# Mutations in a nanobody modeled against a four-helix bundle protein

The target is a four-helix bundle protein from Deltaproteobacteria bacterium RBG_16_71_12.

Target sequence: MHHDDTRIYTKSLDLLSLCGDVIERMPPAYAFLSDQLRRASSSVTLNFSEGCGRTSKADRARFFMMARGSAKEVAAILDVGHRFRIVRDDERERGRDLCDHLAAMLYRFH

Starting nanobody (the binder), numbered sequentially along the chain: QVQLVESGGGLVQAGGSLRLSCAASGSISSISVFGWYRQAPGKQRELVATIHSPGSTNYADSVKGRFTISRDNAKNTVYLQMNSLKPEDTAVYYCRHIALERFGLYLYWGQGTQVTVSS

Predicted complex (target, then binder):
């Protein structure tokens, strides 16, 4: 697998690690939110990796933009979880920072 | 399924060193994160270090320069080399694996290994 930008891939795995910790602490009553977080956080890494494997400029751009959309979705989920007081202040702040950097980098690379 | 078995914990004097091992068995995803967490008595579990493919690492500020995480892909084993140990490093150390698979995100923990640093 060729990851021309190791920084984006690494940040997506940092985000995945943070989201994993958040998911495990979510009460069962919030399964709807933890399920969405699992899907969105996974999609960042998966869509980026898929784009890296494509040779067509249009295909690469499409997958990188899907990864960016997933990063924005993760940020929104963390905001919702924070409003419900099931995501800690530090988790929301770090998660938003990672998502913002990922979204900016993916936009530049599409 | 993945099983994680930690080893290498024990009693050590301040300033000493220990090397923790985490042997991972089962089907290991190519997109994965390994890490070490620790939990001191009465405290919440905290991140110590992570290692990603292709080998990028992150460390908690409290252990930077003293601890080193590494991985042997042939043995599916992750290591934590702990140098210049302090009493405040006393905790149960847990290996963690996050696997991104075709059918979802899977989260794994080892059973933990006790590290005790005496003054």
């Amino acid at each position: 697998m060729h990851h021309d930008d190791t920084r984006i891939y690494t940040k997506s795995l940092d985000l995945l690690s943070l989201c994993g910790d958040v998911i495990e602490r979510m009460p069962p009553a919030y399964a709807f939110l933890s399920d969405q977080l699992r899907r969105a956080s996974s999609s960042v890494t998966l869509n980026f990796s898929e784009g890296c494997g494509r040779t067509s400029k249009a295909d690469r751009a499409r997958f990188f933009m899907m990864a960016r959309g997933s990063a924005k979705e993760v940020a929104a989920i963390l905001d919702v979880g924070h409003r419900f007081r099931i995501v800690r202040d530090d988790e929301r702040e770090r998660g938003r920072d990672l998502c913002d950097h990922l979204a900016a980098m993916l936009y530049r690379f599409h | 399924q993945v099983q994680l078995v930690e080893s290498g914990g024990g009693l050590v004097q301040a300033g000493g060193s220990l090397r923790l091992s985490c042997a991972a068995s089962g089907s290991i995803s190519s997109i994965s994160v390994f890490g070490w967490y620790r939990q001191a008595p009465g405290k919440q579990r905290e991140l110590v270090a992570t290692i990603h493919s292709p080998g990028s690492t992150n460390y908690a500020d409290s252990v930077k320069g003293r601890f080193t995480i590494s991985r042997d892909n042939a043995k599916n084993t992750v290591y934590l080399q702990m140098n210049s140990l302090k009493p405040e490093d006393t905790a149960v150390y847990y290996c963690r694996h996050i696997a991104l698979e075709r059918f979802g995100l899977y989260l794994y923990w080892g059973q933990g290994t006790q590290v005790t640093v005496s003054s």

All structures and effects on binding are computed predictions, and none has been tested by experiment.

Trial 1. With S32T, the binder is predicted to bind the target about as before. S32, in CDR1, only grazes target L13, and the slightly bulkier threonine makes no consistent contact. Binder W109 also stops packing against target E24, at no evident cost. The mutation is not kept.

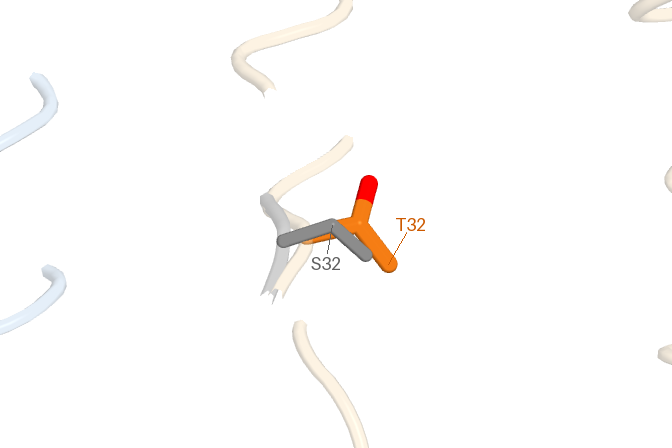
S32T, with no target residue near enough to draw; close-ups show the old side chain in gray, the new one in orange and target residues in blue. Only one of the repeated predictions is pictured each time, with dashes for its possible hydrogen bonds; the description keeps to bonds found in a majority of the models.

Trial 2. Modeling indicates that R96H greatly weakens the interface with the target. R96, in CDR3, forms salt bridges with target D21 and E24, whereas the histidine variant cannot be placed on the target with confidence. Histidine is shorter than arginine and mostly uncharged at neutral pH, so it probably supplies neither the reach nor the charge that this acidic pair calls for. R96 stays.

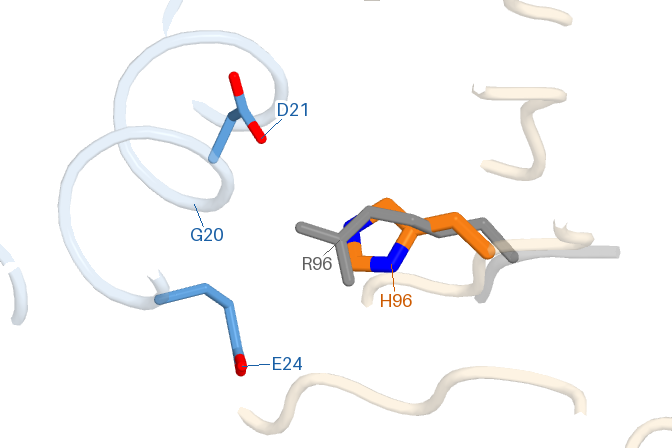
R96H with target G20, D21 and E24.

Trial 3. S53N+R96H+L105V is expected to leave the binder holding the target far less tightly. Beforehand, S53 in CDR2 lightly touches target Y9 and L13, and R96 makes its salt bridges. L105 in CDR3 packs against target L16 and forms a backbone hydrogen bond with target R38. No reliable binding geometry emerges for the variant. Because R96H alone causes a large loss, the result says little about the other two mutations. All three are discarded.

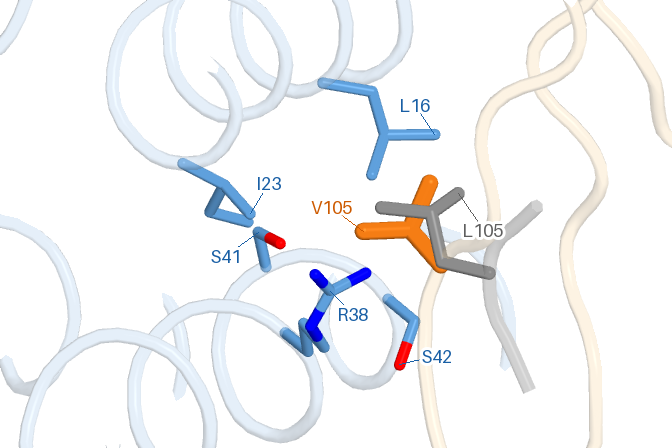
L105V with target L16, I23, R38, S41 and S42.

Trial 4. For S53T, the prediction is essentially no change from the best design so far. Threonine retains the hydroxyl of serine and, like it, only brushes target Y9 and L13. The added methyl group appears to fit without finding anything useful to pack against, and serine is retained.

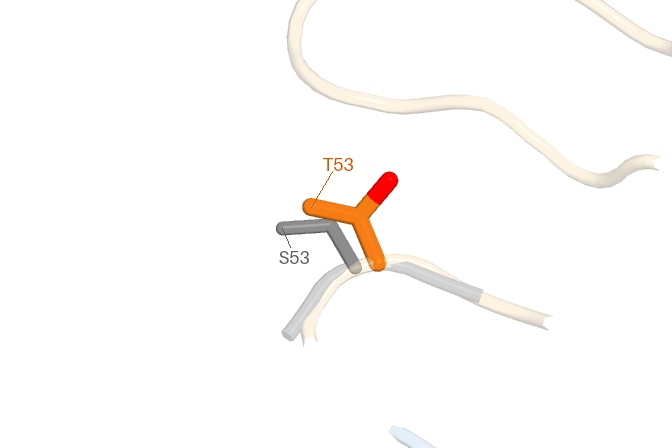
S53T, with no target residue near enough to draw.

Trial 5. L107S is evaluated for its effect on binding, and the computed verdict is strongly unfavorable. L107, in CDR3, lies against target G20 and E24; with serine there, the binder's position becomes uncertain. Glycine has no side chain and leaves a shallow hollow on a helix, which leucine is well suited to cover. Serine is probably too small and polar to do the same, and the mutation is dropped.

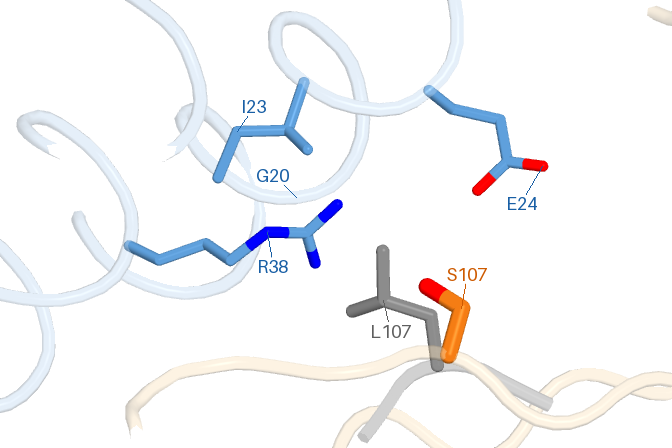
L107S with target G20, I23, E24 and R38.

Trial 6. Predicted binding after L107R is much worse than that of the best design so far. Arginine might seem a natural partner for target E24, yet this variant, too, has no dependable placement. With both a small polar and a long charged replacement faring badly, the likeliest reading is that the surface around target G20 needs nonpolar packing of the kind leucine provides. L107 stays.

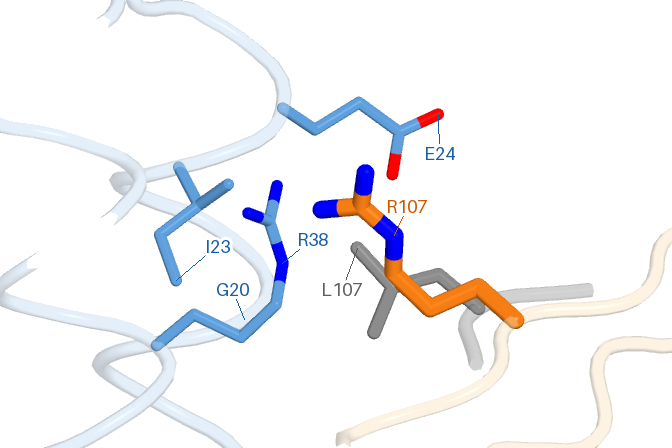
L107R with target G20, I23, E24 and R38.

Trial 7. With S53N+L100Q+L105V, the binder is predicted to bind the target less readily. L100, in CDR3, originally sits among target L16, S42, T45 and L46, and L105 shares the contact with L16. The new contacts cannot be assigned with confidence. Glutamine would put a polar amide into a largely nonpolar site, and valine would shorten the reach of position 105. Either could matter, as could the asparagine at the lightly engaged position 53, but none is tested alone. The starting design remains the best so far.

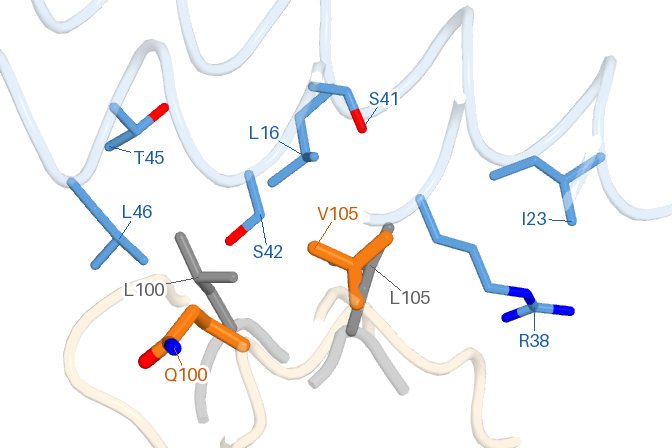
L100Q and L105V with target L16, R38, S42, T45, L46 and their neighbors.

Trial 8. Modeling indicates that R96I severely weakens the interface. Isoleucine cannot form the salt bridges to target D21 and E24, and the complex is no longer predicted with any assurance. Since a hydrophobic replacement fares poorly just as histidine does, the shared cause is probably the loss of a long, positively charged side chain. The mutation is rejected.

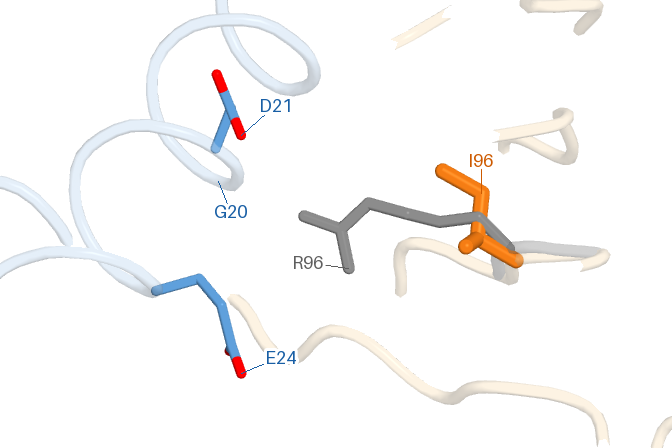
R96I with target G20, D21 and E24.

Trial 9. P54N is expected to leave the binder holding the target more tightly. P54, in CDR2, packs against target Y9. Asparagine preserves that packing and adds a hydrogen bond to target T10, which the proline side chain cannot make. Gaining a polar partner without giving up the aromatic contact plausibly explains the improvement. P54N is carried forward, and this variant becomes the best design so far.

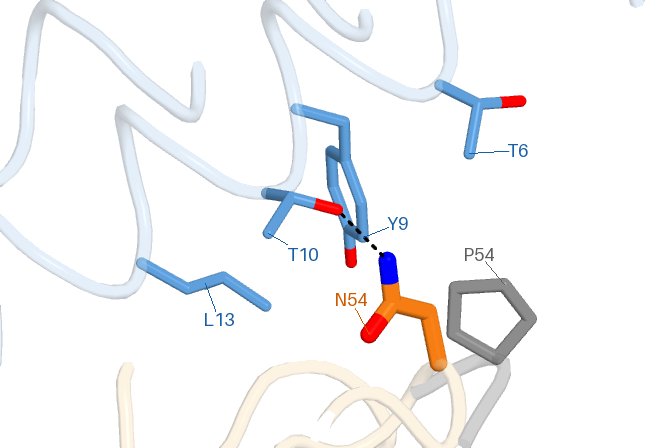
P54N with target T6, Y9, T10 and L13.

Trial 10. For F34M, the prediction is no appreciable change from the best design so far. Neither phenylalanine nor methionine at this CDR1 position makes a lasting contact with the target. The adjacent binder residue V33 gains packing against target S17, but with no discernible benefit, and F34 is retained.

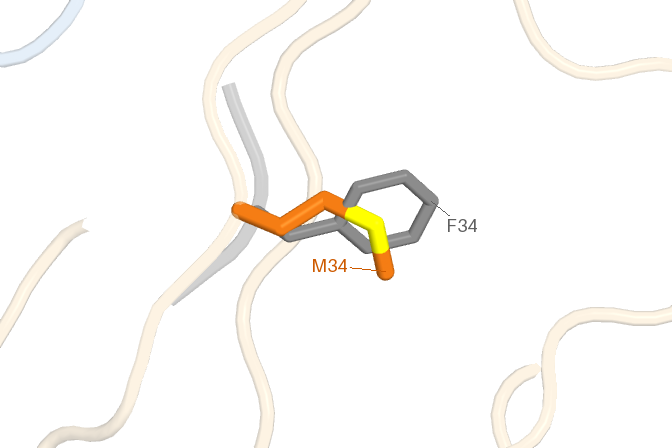
F34M, with no target residue near enough to draw.

Trial 11. S56N is evaluated for its effect on binding, and the computed verdict is neutral. S56, in CDR2, makes only glancing contact with target T10, while asparagine both packs against it and forms a hydrogen bond. Binder N54 already bonds to that threonine, so a second partner may add little. An extra contact need not improve a design, and S56N is not kept.

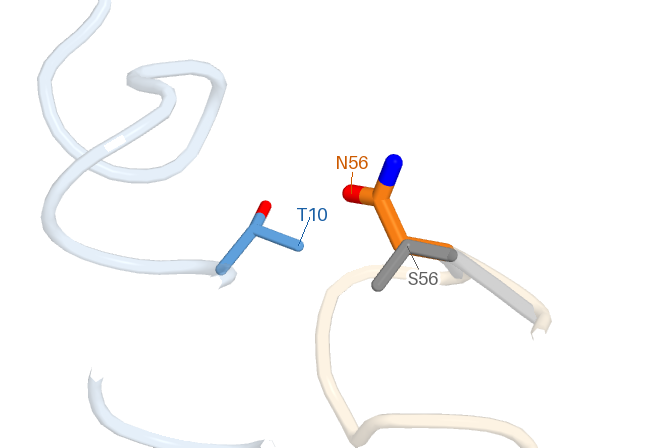
S56N with target T10.

Trial 12. Predicted binding after S32Y is better than that of the best design so far. Tyrosine, like the serine it replaces, only skims target L13, so its own contacts do not explain the gain. The new interaction lies in CDR2, where binder S53 forms a hydrogen bond with target Y9. The large ring may act indirectly by adjusting how the loops sit, which the small threonine of trial 1 would be less able to do. S32Y is carried forward alongside P54N.

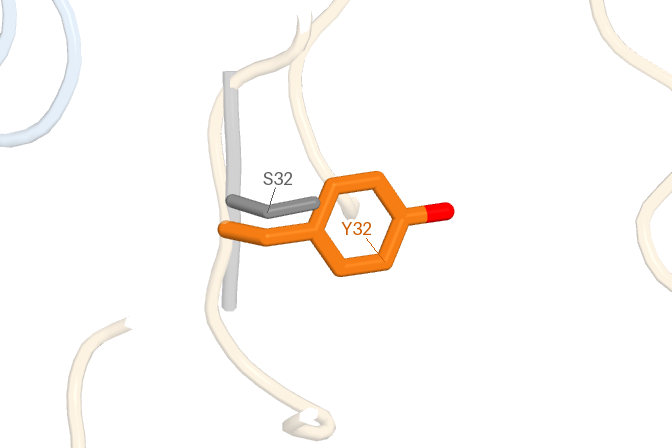
S32Y, with no target residue near enough to draw.

Trial 13. With S56P+R96P+L105N, the binder is predicted to bind the target far less readily. In the best design so far, S56 hydrogen-bonds to target T10, and R96 bonds to target S17 in addition to its salt bridges. L105 packs against target L16 and R38. The variant settles into no credible arrangement on the target. Proline removes the side-chain hydrogen bonding at two positions and constrains the backbone, while asparagine makes position 105 polar. Losing R96 could suffice, judging from trials 2 and 8, but the effects are not separable. None is kept.

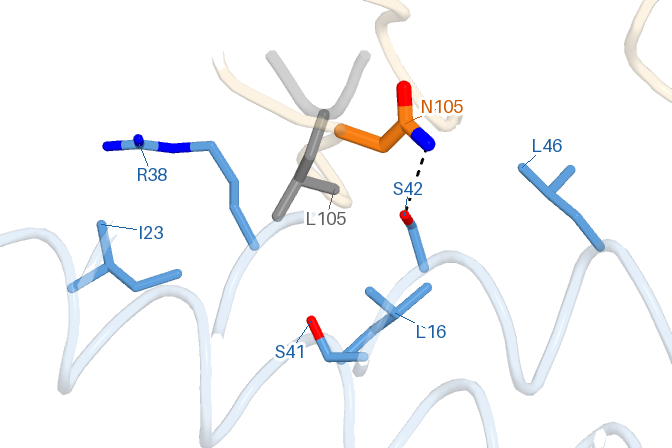
L105N with target L16, I23, R38, S41, S42 and L46.

Trial 14. Modeling indicates that I31H strengthens the interface. I31, in CDR1, packs against target T45; histidine instead packs against target H3 and Y9 and hydrogen-bonds to Y9. Binder N54 also gains packing and a hydrogen bond to the backbone at target D4. A ring that is both flat and polar suits a tyrosine partner, and this probably contributes to the gain. I31H joins the two mutations already kept.

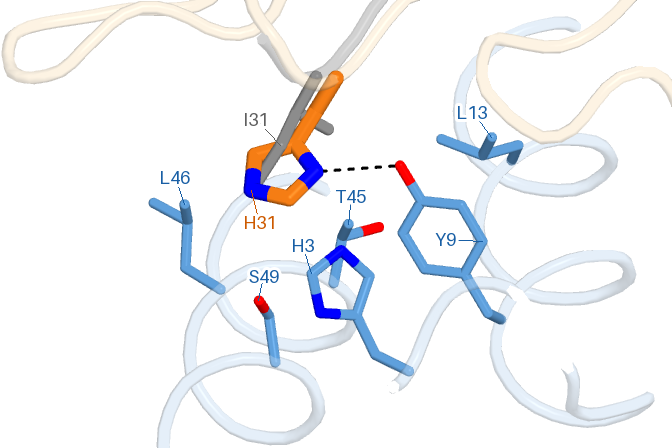
I31H with target H3, Y9, L13, T45, L46 and S49.

Trial 15. S30R+L100I+G104R is expected to leave the binder holding the target more tightly. R30, in CDR1, remains at the fringe of target Y9, as serine was. I100 keeps the contacts of leucine with target L16, S42, T45 and L46. In CDR3, G104 has no regular contact, whereas R104 packs against target R39, although this brings two positive charges close together. The adjacent binder residue L105 gains packing against target C19 and a backbone-to-backbone hydrogen bond with target R38. The recently acquired contacts with target H3 and D4 disappear. Better seating of CDR3 may outweigh these losses and the charge repulsion, but no single mutation can be credited. All three are carried forward.

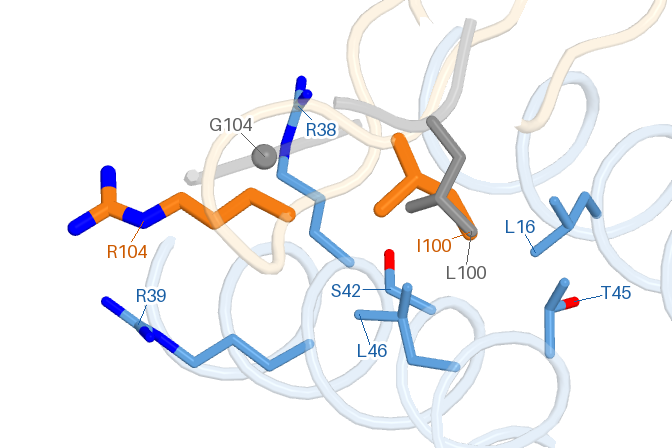
L100I and G104R with target L16, R38, R39, S42, T45 and L46.

Trial 16. For I98N, the prediction is about level with the best design so far. I98, in CDR3, packs against target S17, while asparagine forms a hydrogen bond with the backbone of target L16. Binder L107 also regains packing against target E24. The exchange of nonpolar for polar contact appears roughly even, and I98 is retained.

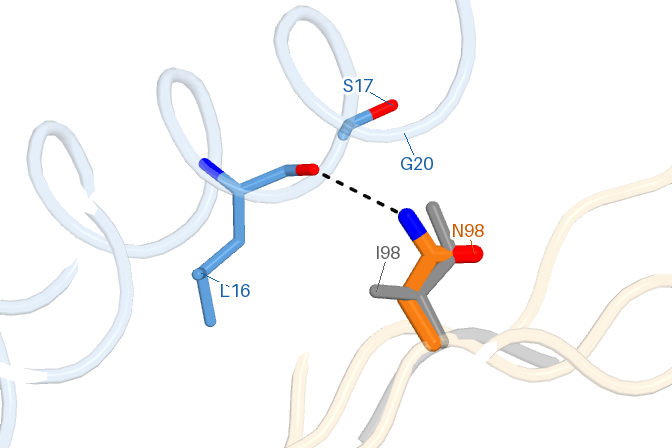
I98N with target L16, S17 and G20.

Trial 17. Y32L+V33I+L105F is evaluated for its effect on binding, and the computed verdict is strongly unfavorable. L32 loses the slight touch of tyrosine on target L13, while I33 extends the packing of valine from L13 to target L16 and S17. F105 keeps target L16 and R38 and reaches G20 and I23. However, it loses target C19 and the backbone-to-backbone hydrogen bond with R38, although another backbone hydrogen bond to that residue persists. Binder R104 also leaves target R39. The larger side chains may displace CDR3, and removing Y32 may undo its earlier benefit; the contributions cannot be separated. The mutations are discarded.

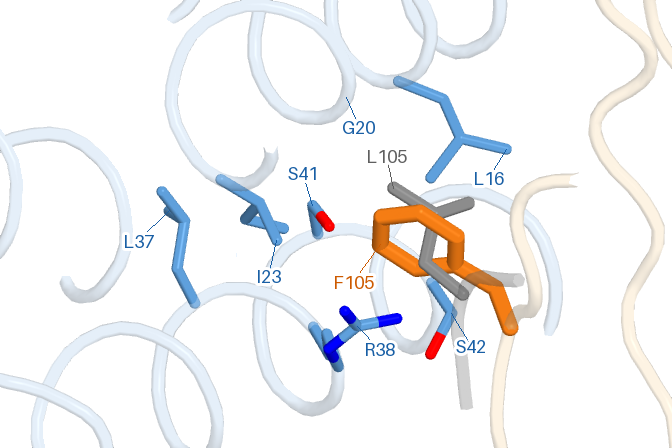
L105F with target L16, G20, I23, R38 and their neighbors.

The best design overall comes from trial 15 and carries S30R+I31H+S32Y+P54N+L100I+G104R. It is predicted to bind far better than the starting nanobody, and its interface is modeled with confidence.

Final sequence: QVQLVESGGGLVQAGGSLRLSCAASGSISRHYVFGWYRQAPGKQRELVATIHSNGSTNYADSVKGRFTISRDNAKNTVYLQMNSLKPEDTAVYYCRHIAIERFRLYLYWGQGTQVTVSS

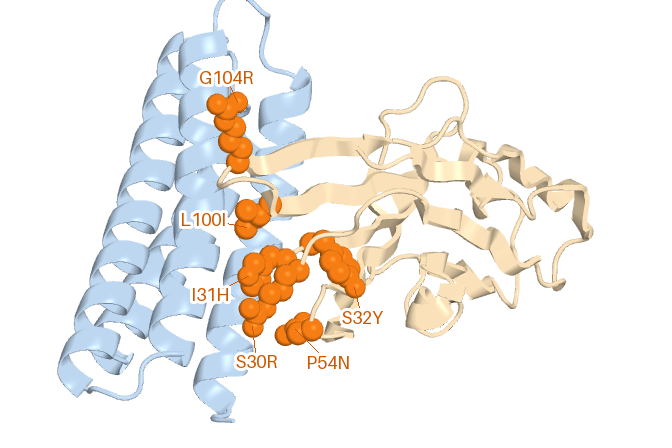
The final complex, with the target in pale blue, the binder in pale orange and the side chains that differ from the start as orange spheres.

Against this helical surface, the predictions favor arginine at binder position 96, facing the acidic target residues D21 and E24, and leucine at position 107, covering target G20. Binder framework residues Y37 and W109 add hydrogen bonds to D21 and E24, respectively. Target L16, T45 and L46 appear to suit leucine or isoleucine at binder position 100. Leucine at binder position 105 packs against target L16, C19 and R38, although the evidence for keeping it comes only from combined mutations.

Around target Y9 and T10, the predictions favor side chains that both pack and hydrogen-bond, namely binder H31 and N54, with Y32 probably helping indirectly. Binder H52 and N58 supply hydrogen bonds to target D14, and V33 covers target L13. The substitutions tried singly at binder positions 34, 53, 56 and 98 make little predicted difference. The changes to avoid are removing the arginine at 96 and placing a polar or charged residue at 107; combinations that put a polar residue at 100 or replace L105 also fare poorly in the models.